# Designing a minibinder against a NifU family protein

The target, a NifU family protein (or one domain of it) from a Chloroflexota bacterium: MSDLPQYVPDESKSDYARMKGLVDFLSAYIEHYHGGWARLLEFDGKTVVVEMGGACVGCPLSLHTLRGWIEGTIRQFFPDIEKVVGVEASSPQPPSTEAGG

The starting minibinder, of 82 residues: SSYLEEVFEEVVELFREMGMPELAEEFSEEFRRMKESGVPPEHVRIFLDMVRASARFGIPAEDIEEFMEDMFEDIMEQARQQ

Predicted structure:
Amino acid sequence: MSDLPQYVPDESKSDYARMKGLVDFLSAYIEHYHGGWARLLEFDGKTVVVEMGGACVGCPLSLHTLRGWIEGTIRQFFPDIEKVVGVEASSPQPPSTEAGG
Amino acid sequence: SSYLEEVFEEVVELFREMGMPELAEEFSEEFRRMKESGVPPEHVRIFLDMVRASARFGIPAEDIEEFMEDMFEDIMEQARQQ
């Protein structure tokens, strides 16, 4: 009995689309921890930048540990990756509809 | 509780099928130590679910071991601060 989703890569898509699909899939696992999430920001074939946010109260896992898990999984599916960078979300709230700076 | 036992047994069987008995032993030891230390069941569930996901993704045993150790340290550190 498994309620966890299965990841099946789509070899017909671009490397960026495949990486985004993987990161979105991993984010679904993280959401089991009260709204933690991950989102692909950039991928150039060698470096992956993943935004992480939504820390849950009482969540036992550190961002360091989750990033390590994300990196290990990414390397399993994309063995040519040189670097995975995790960044914390710059805003915990939804972005404004205005880009006012 | 029966969910935790079901997932635990599933992961042990996966490790056996993968030919990774040393990893199964380490996983079992960490599961036992979390229970003995009074780790909340929901934190134990997170540990089990993430190890199961790692095995299903085909992550190499040495990477799974490192991830298990990192999770265990985080979980036990939080339990100590309770």

The site on the target combined a helical surface, including Phe25, Tyr29, Tyr33, Thr65, Trp69, Thr73, Gln76 and Phe77, with a loop running from Gly58 to Ser62. The binder faced it with helices 3 and 4 and the loop connecting them. All structures and binding outcomes here were computed by a model, and none was measured in the lab.

## The helical face over the target's Trp69 and Leu61

The first mutant, Phe67→Met with Ile75→Glu, was predicted to leave the binder far less able to bind. In helix 4, Phe67 had rested on the target's Thr65 and Trp69, and Ile75 on its Pro60 and Leu61. No reliable pose emerged for the mutant. Losing an aromatic ring or placing a charge against nonpolar residues could each have been responsible.

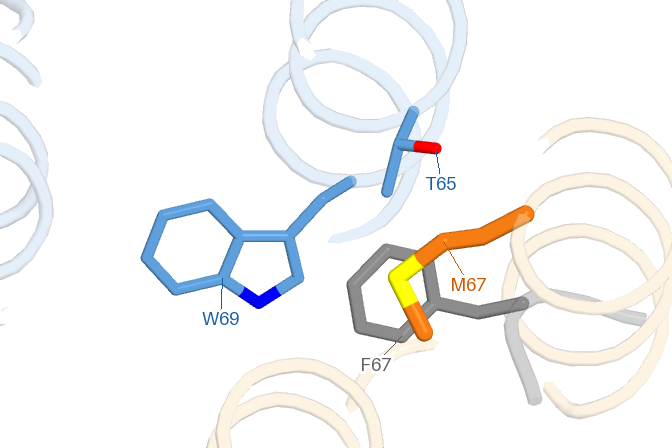
Phe67→Met beside the target's Thr65 and Trp69, with the old side chain gray, the new one orange and target residues blue. Each close-up shows one of several predicted models, with close polar atoms joined by dashes; the text counts only contacts that most of the models share.

Met50→Lys with Asp74→Leu was evaluated next, and the prediction was strongly unfavorable. Met50, in helix 3, had lain against the target's Trp69. Asp74, in helix 4, had touched the target's Leu61 and hydrogen-bonded to its Thr65 and to both backbone and side chain of its Ser62. The model could not place the mutant confidently, but leucine cannot form those bonds, and lysine brought charge to a nonpolar contact.

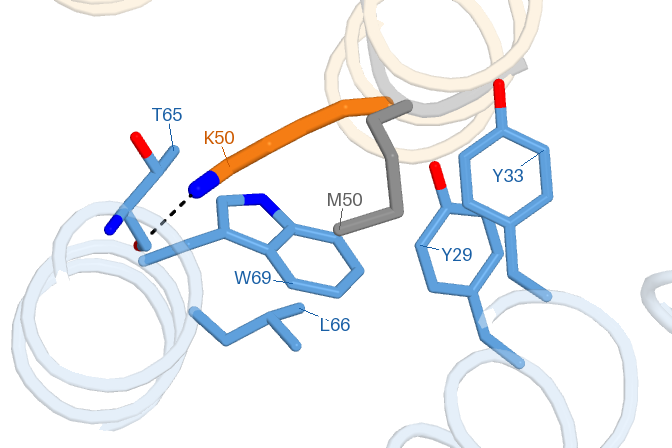
Met50→Lys among the target's Tyr29, Tyr33 and Trp69.

The mutant with Phe67→Val and Ile75→Lys was expected to bind far less avidly than the working design, still the starting sequence. Its pose was uncertain. Valine probably lacked the reach to cover the target's Trp69, and lysine, like glutamate before it, seemed ill suited to the target's Pro60 and Leu61.

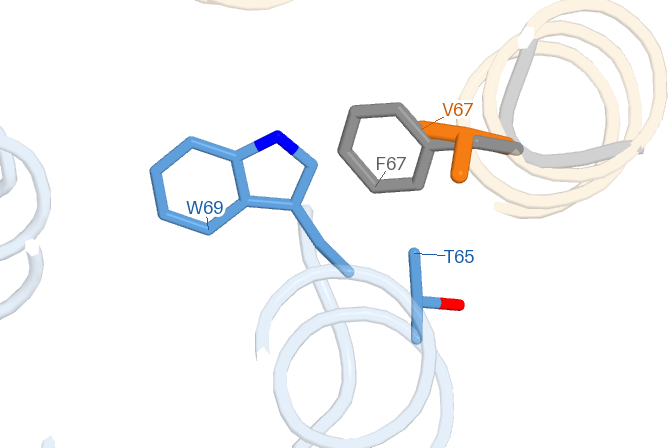
Phe67→Val, laid onto the earlier design's pose, with the target's Thr65 and Trp69.

## The rim and the contacts along the target's loop

Asp49→Gly with Pro60→Ser, in helix 3 and the binder's connecting loop, was predicted to leave binding about the same. Position 49 went from grazing the target's Leu4 to grazing its Tyr33, while position 60 stayed at the edge of its Gln76. The binder's Phe57 lost contact with the target's Phe77. Both changed residues had been peripheral, which may explain the tolerance; the working design stood.

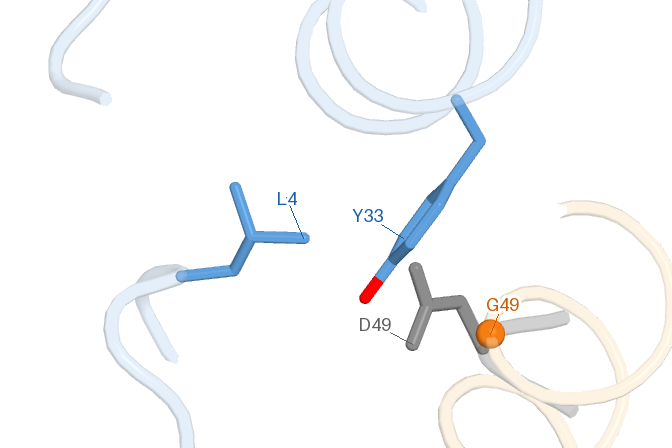
Asp49→Gly near the target's Leu4 and Tyr33.

For Glu6→Lys with Asp74→Tyr, the computed verdict was strongly unfavorable, and no trustworthy pose was found. Glu6, in helix 1, had made no steady contact with the target. Suspicion therefore fell on replacing the compact carboxylate at the target's Ser62 and Thr65 with a bulky ring, although the charge reversal might have affected the binder's fold.

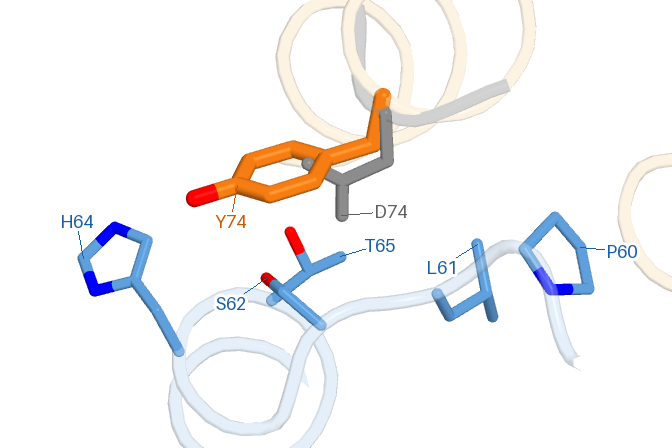
Asp74→Tyr, laid onto the earlier design's pose, with the target's Leu61, Ser62 and Thr65.

The Ile46→Met, Asp63→Phe mutant was expected to bind about as well as the working design, and was not kept. In helix 3, methionine retained isoleucine's contacts with the target's Pro60 and Leu61 but lost its Tyr33. In helix 4, Phe63 reached the target's Gly72, where aspartate had made no steady contact, while the binder's Ile75 lost the target's Leu61. Gains and losses may have cancelled.

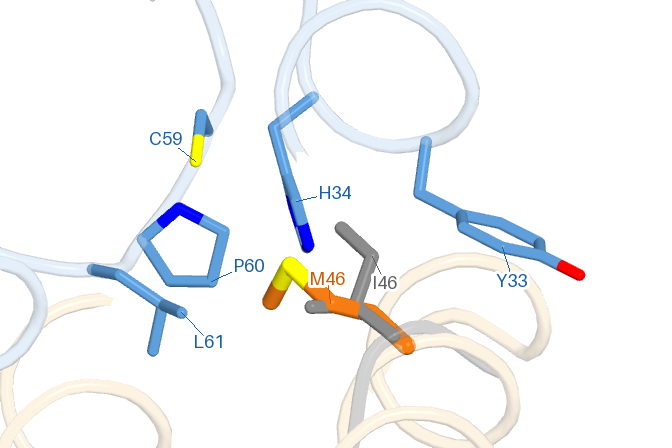
Ile46→Met beside the target's Tyr33, Pro60 and Leu61.

Asp63→Asn with Asp74→Glu left the binder less able to bind, according to the model. Position 63 had no steady target contact before or after. Glu74 preserved the hydrogen bonds to the target's Ser62 and Thr65 but no longer lay against its Leu61, and the binder's Asp70 lost contact with the target's Thr65. The extra methylene probably loosened the local fit, suggesting that length mattered as well as charge.

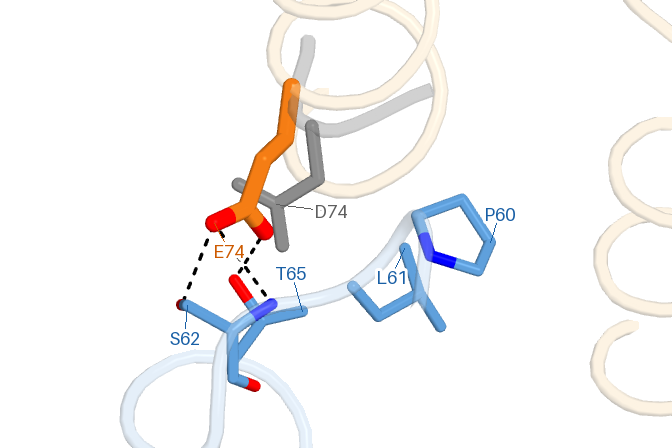
Asp74→Glu with the target's Leu61, Ser62 and Thr65.

## Helix 3 and the target's aromatic surface

Phe57→Ile with Asp74→Phe drew a strongly unfavorable prediction. Phe57, at the end of helix 3, had nestled among the target's Phe25, Trp69, Thr73 and Phe77; the mutant had no dependable pose. Because the hydrogen bonds of Asp74 were removed too, this said little about isoleucine itself.

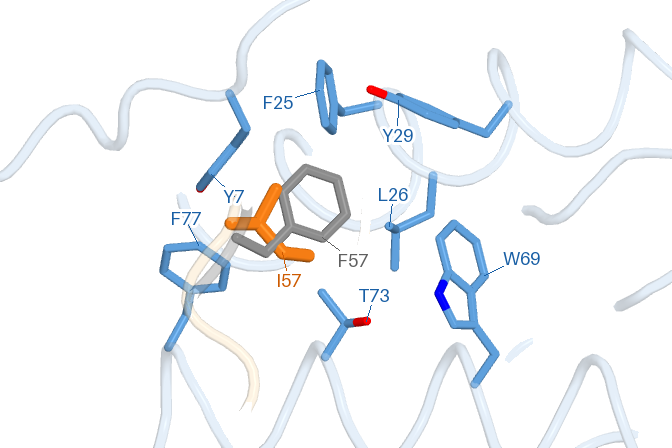
Phe57→Ile, laid onto the earlier design's pose, among the target's Phe25, Trp69, Thr73 and Phe77.

The Ile46→Val, Arg56→Glu mutant was modelled as binding about as avidly as the working design, which stayed in place. The smaller valine still met the target's Tyr33, Pro60 and Leu61. Arg56 had only brushed the target's Gln6, and glutamate made no steady contact, so the charge reversal apparently lay outside the main interface. The binder's Phe57 again lost the target's Phe77.

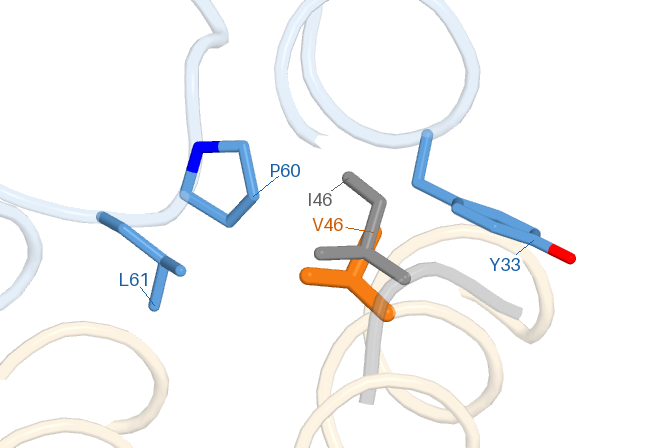
Ile46→Val against the target's Tyr33, Pro60 and Leu61.

Met50→Gln with Phe67→Val was predicted to leave the binder far less able to bind, and the complex could not be modelled with confidence. Both original side chains had covered the target's Trp69. Making one polar and the other short plausibly stripped the indole of its nonpolar partners, though their separate roles remained unresolved.

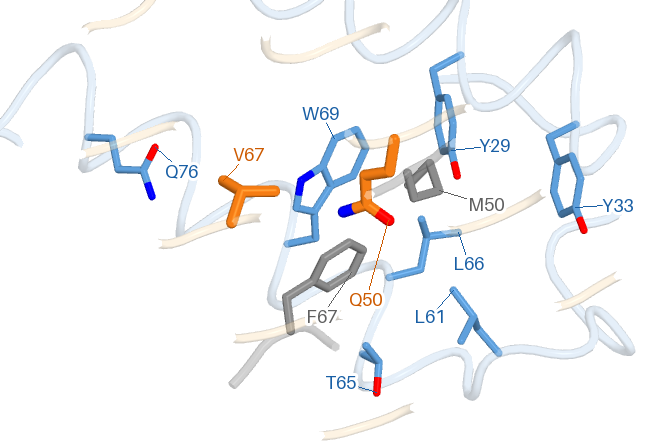
Met50→Gln and Phe67→Val around the target's Tyr29, Thr65 and Trp69.

For Arg45→Leu with Arg56→Tyr, the computed call was neutral, and neither change was retained. Position 45 made no steady target contact with either side chain. Tyr56 settled on the target's Leu4, whereas arginine had skimmed its Gln6. A contact near the target's possibly flexible N-terminus seemed to add little.

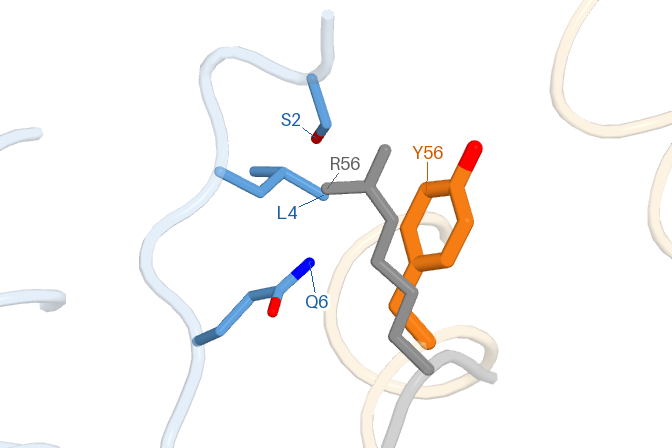
Arg56→Tyr near the target's Ser2, Leu4 and Gln6.

The Phe57→Trp, Asp74→Trp mutant was expected to bind far less avidly than the working design. Its placement was unreliable. Tryptophan might have crowded the pocket by the target's Phe25, but losing the carboxylate at its Ser62 and Thr65 was a sufficient explanation, given the earlier nonpolar and aromatic replacements of Asp74.

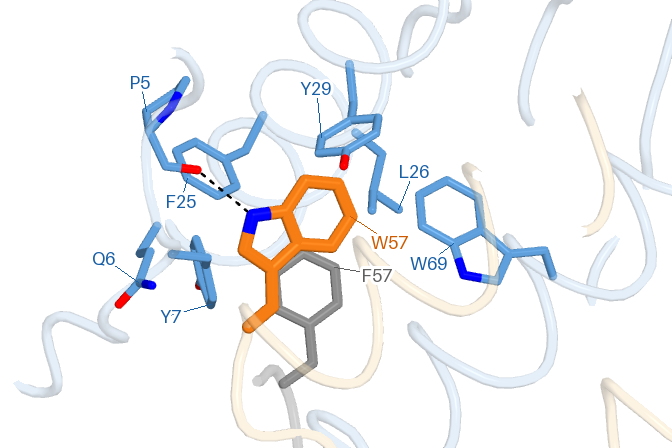
Phe57→Trp among the target's Tyr7, Phe25, Tyr29 and Trp69.

## The connecting loop and the ends of the interface

Ile46→Val with Ile59→Val left the binder about as able to bind in the model, and was set aside. This time Val46 met the target's His34 and Leu61, giving up Tyr33 and Pro60. In the connecting loop, Ile59 had pressed on the target's Thr73, whereas valine only skirted Gly72, Thr73 and Gln76. A new contact between the binder's Met71 and the target's Thr65 may have compensated.

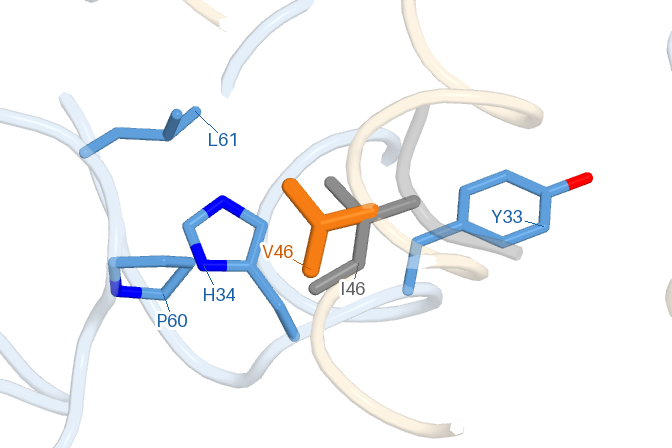
Ile46→Val with the target's Tyr33, His34, Pro60 and Leu61.

Phe57→Leu with Ile59→Leu received a favorable prediction, and this mutant became the working design. Leu57 kept the target's Phe25, Thr73 and Phe77, and exchanged its Trp69 for Tyr7. Leu59 kept the target's Thr73 and added Gln76. Leucine branches farther from the backbone than isoleucine and is less bulky than phenylalanine, so the pair may have fitted this hollow more snugly. Neither change could be credited alone.

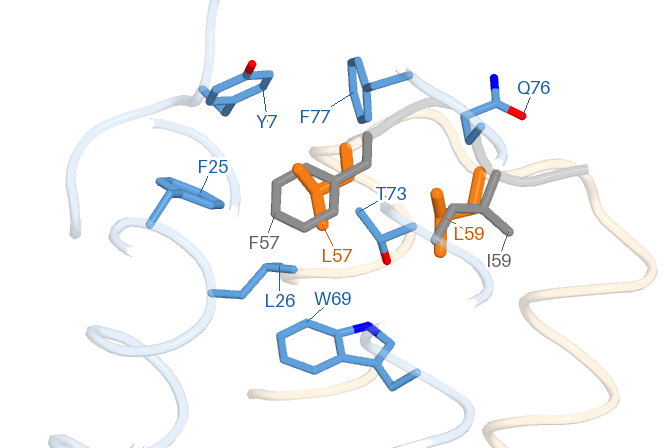
Phe57→Leu and Ile59→Leu among the target's Tyr7, Phe25, Thr73, Gln76 and Phe77.

Adding Pro60→Lys and Gln78→Phe gave a mutant expected to bind more avidly than the double-leucine working design, which it replaced. The binder's Pro60 had scarcely reached the target's Gln76; Lys60 hydrogen-bonded to it through its backbone, perhaps using the amide hydrogen that proline lacks. Serine had made no such bond earlier, so removing proline did not guarantee it. In helix 4, Gln78 had touched the target's Pro60 and hydrogen-bonded to the backbone of its Gly58. Phe78 gave up that bond and spread across the target's Gly58, Cys59 and Pro60, a surface plausibly suited to a flat ring. Either change, or both, could have produced the gain.

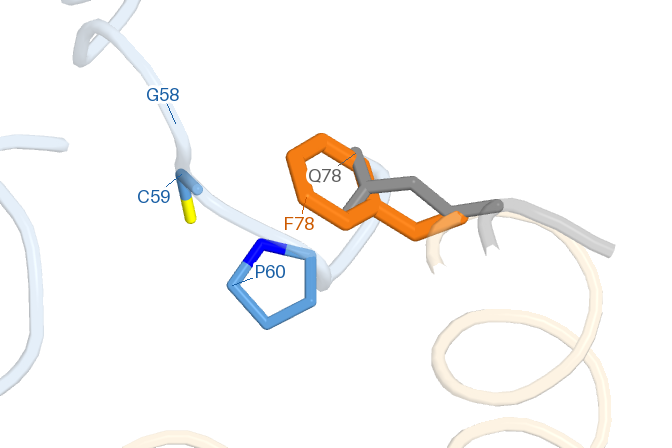
Gln78→Phe against the target's Gly58, Cys59 and Pro60.

Ile46→Glu with Asp63→Phe was predicted to leave binding about level with that new working design, and was not carried forward. Glu46 kept the target's Tyr33 and Leu61, lost its Pro60, and hydrogen-bonded to its His34, which may have accommodated the charge. Phe63 lay on the target's Gly68, Trp69 and Gly72, where aspartate had only grazed Gly72 and Gln76. The target's Gln76 gained contact with the binder's Lys60 but lost a hydrogen bond from the backbone of the binder's Gly58, perhaps offsetting the additions.

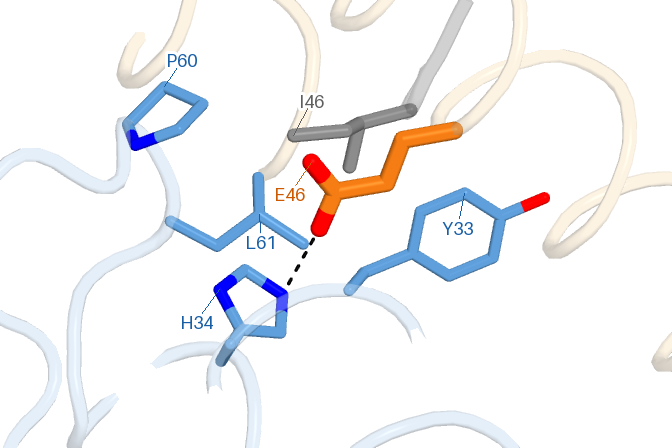
Ile46→Glu with the target's Tyr33, His34, Pro60 and Leu61.

## The interface as a whole

The best design carried Phe57→Leu, Ile59→Leu, Pro60→Lys and Gln78→Phe, and was predicted to bind far better than the start, with a confidently modelled interface: SSYLEEVFEEVVELFREMGMPELAEEFSEEFRRMKESGVPPEHVRIFLDMVRASARLGLKAEDIEEFMEDMFEDIMEFARQQ

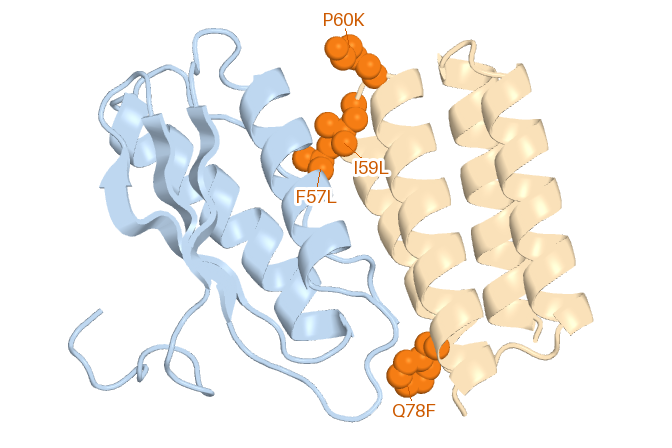
The whole final complex, with the target pale blue, the binder pale orange and side chains that differ from the start as orange spheres.

The predictions favored a mostly nonpolar face with a precise polar anchor. That anchor was the binder's Asp74, bonded to the target's Ser62 and Thr65; every mutant replacing it fared worse, even with glutamate. They also favored keeping Met50 and Phe67 over the target's Trp69, and Ile75 on its Pro60 and Leu61. Charged or polar residues at 50 and 75, and smaller ones at 67, appeared best avoided, although all were tested in paired changes.

The modelled gains came at the two ends of the site: leucines at binder positions 57 and 59 against the target's Phe25, Thr73, Gln76 and Phe77, then a backbone hydrogen bond from Lys60 together with an aromatic ring at 78 over the target's loop. Binder positions 45, 46, 49, 56 and 63 tolerated substitution, but new contacts from that group brought no clear predicted benefit.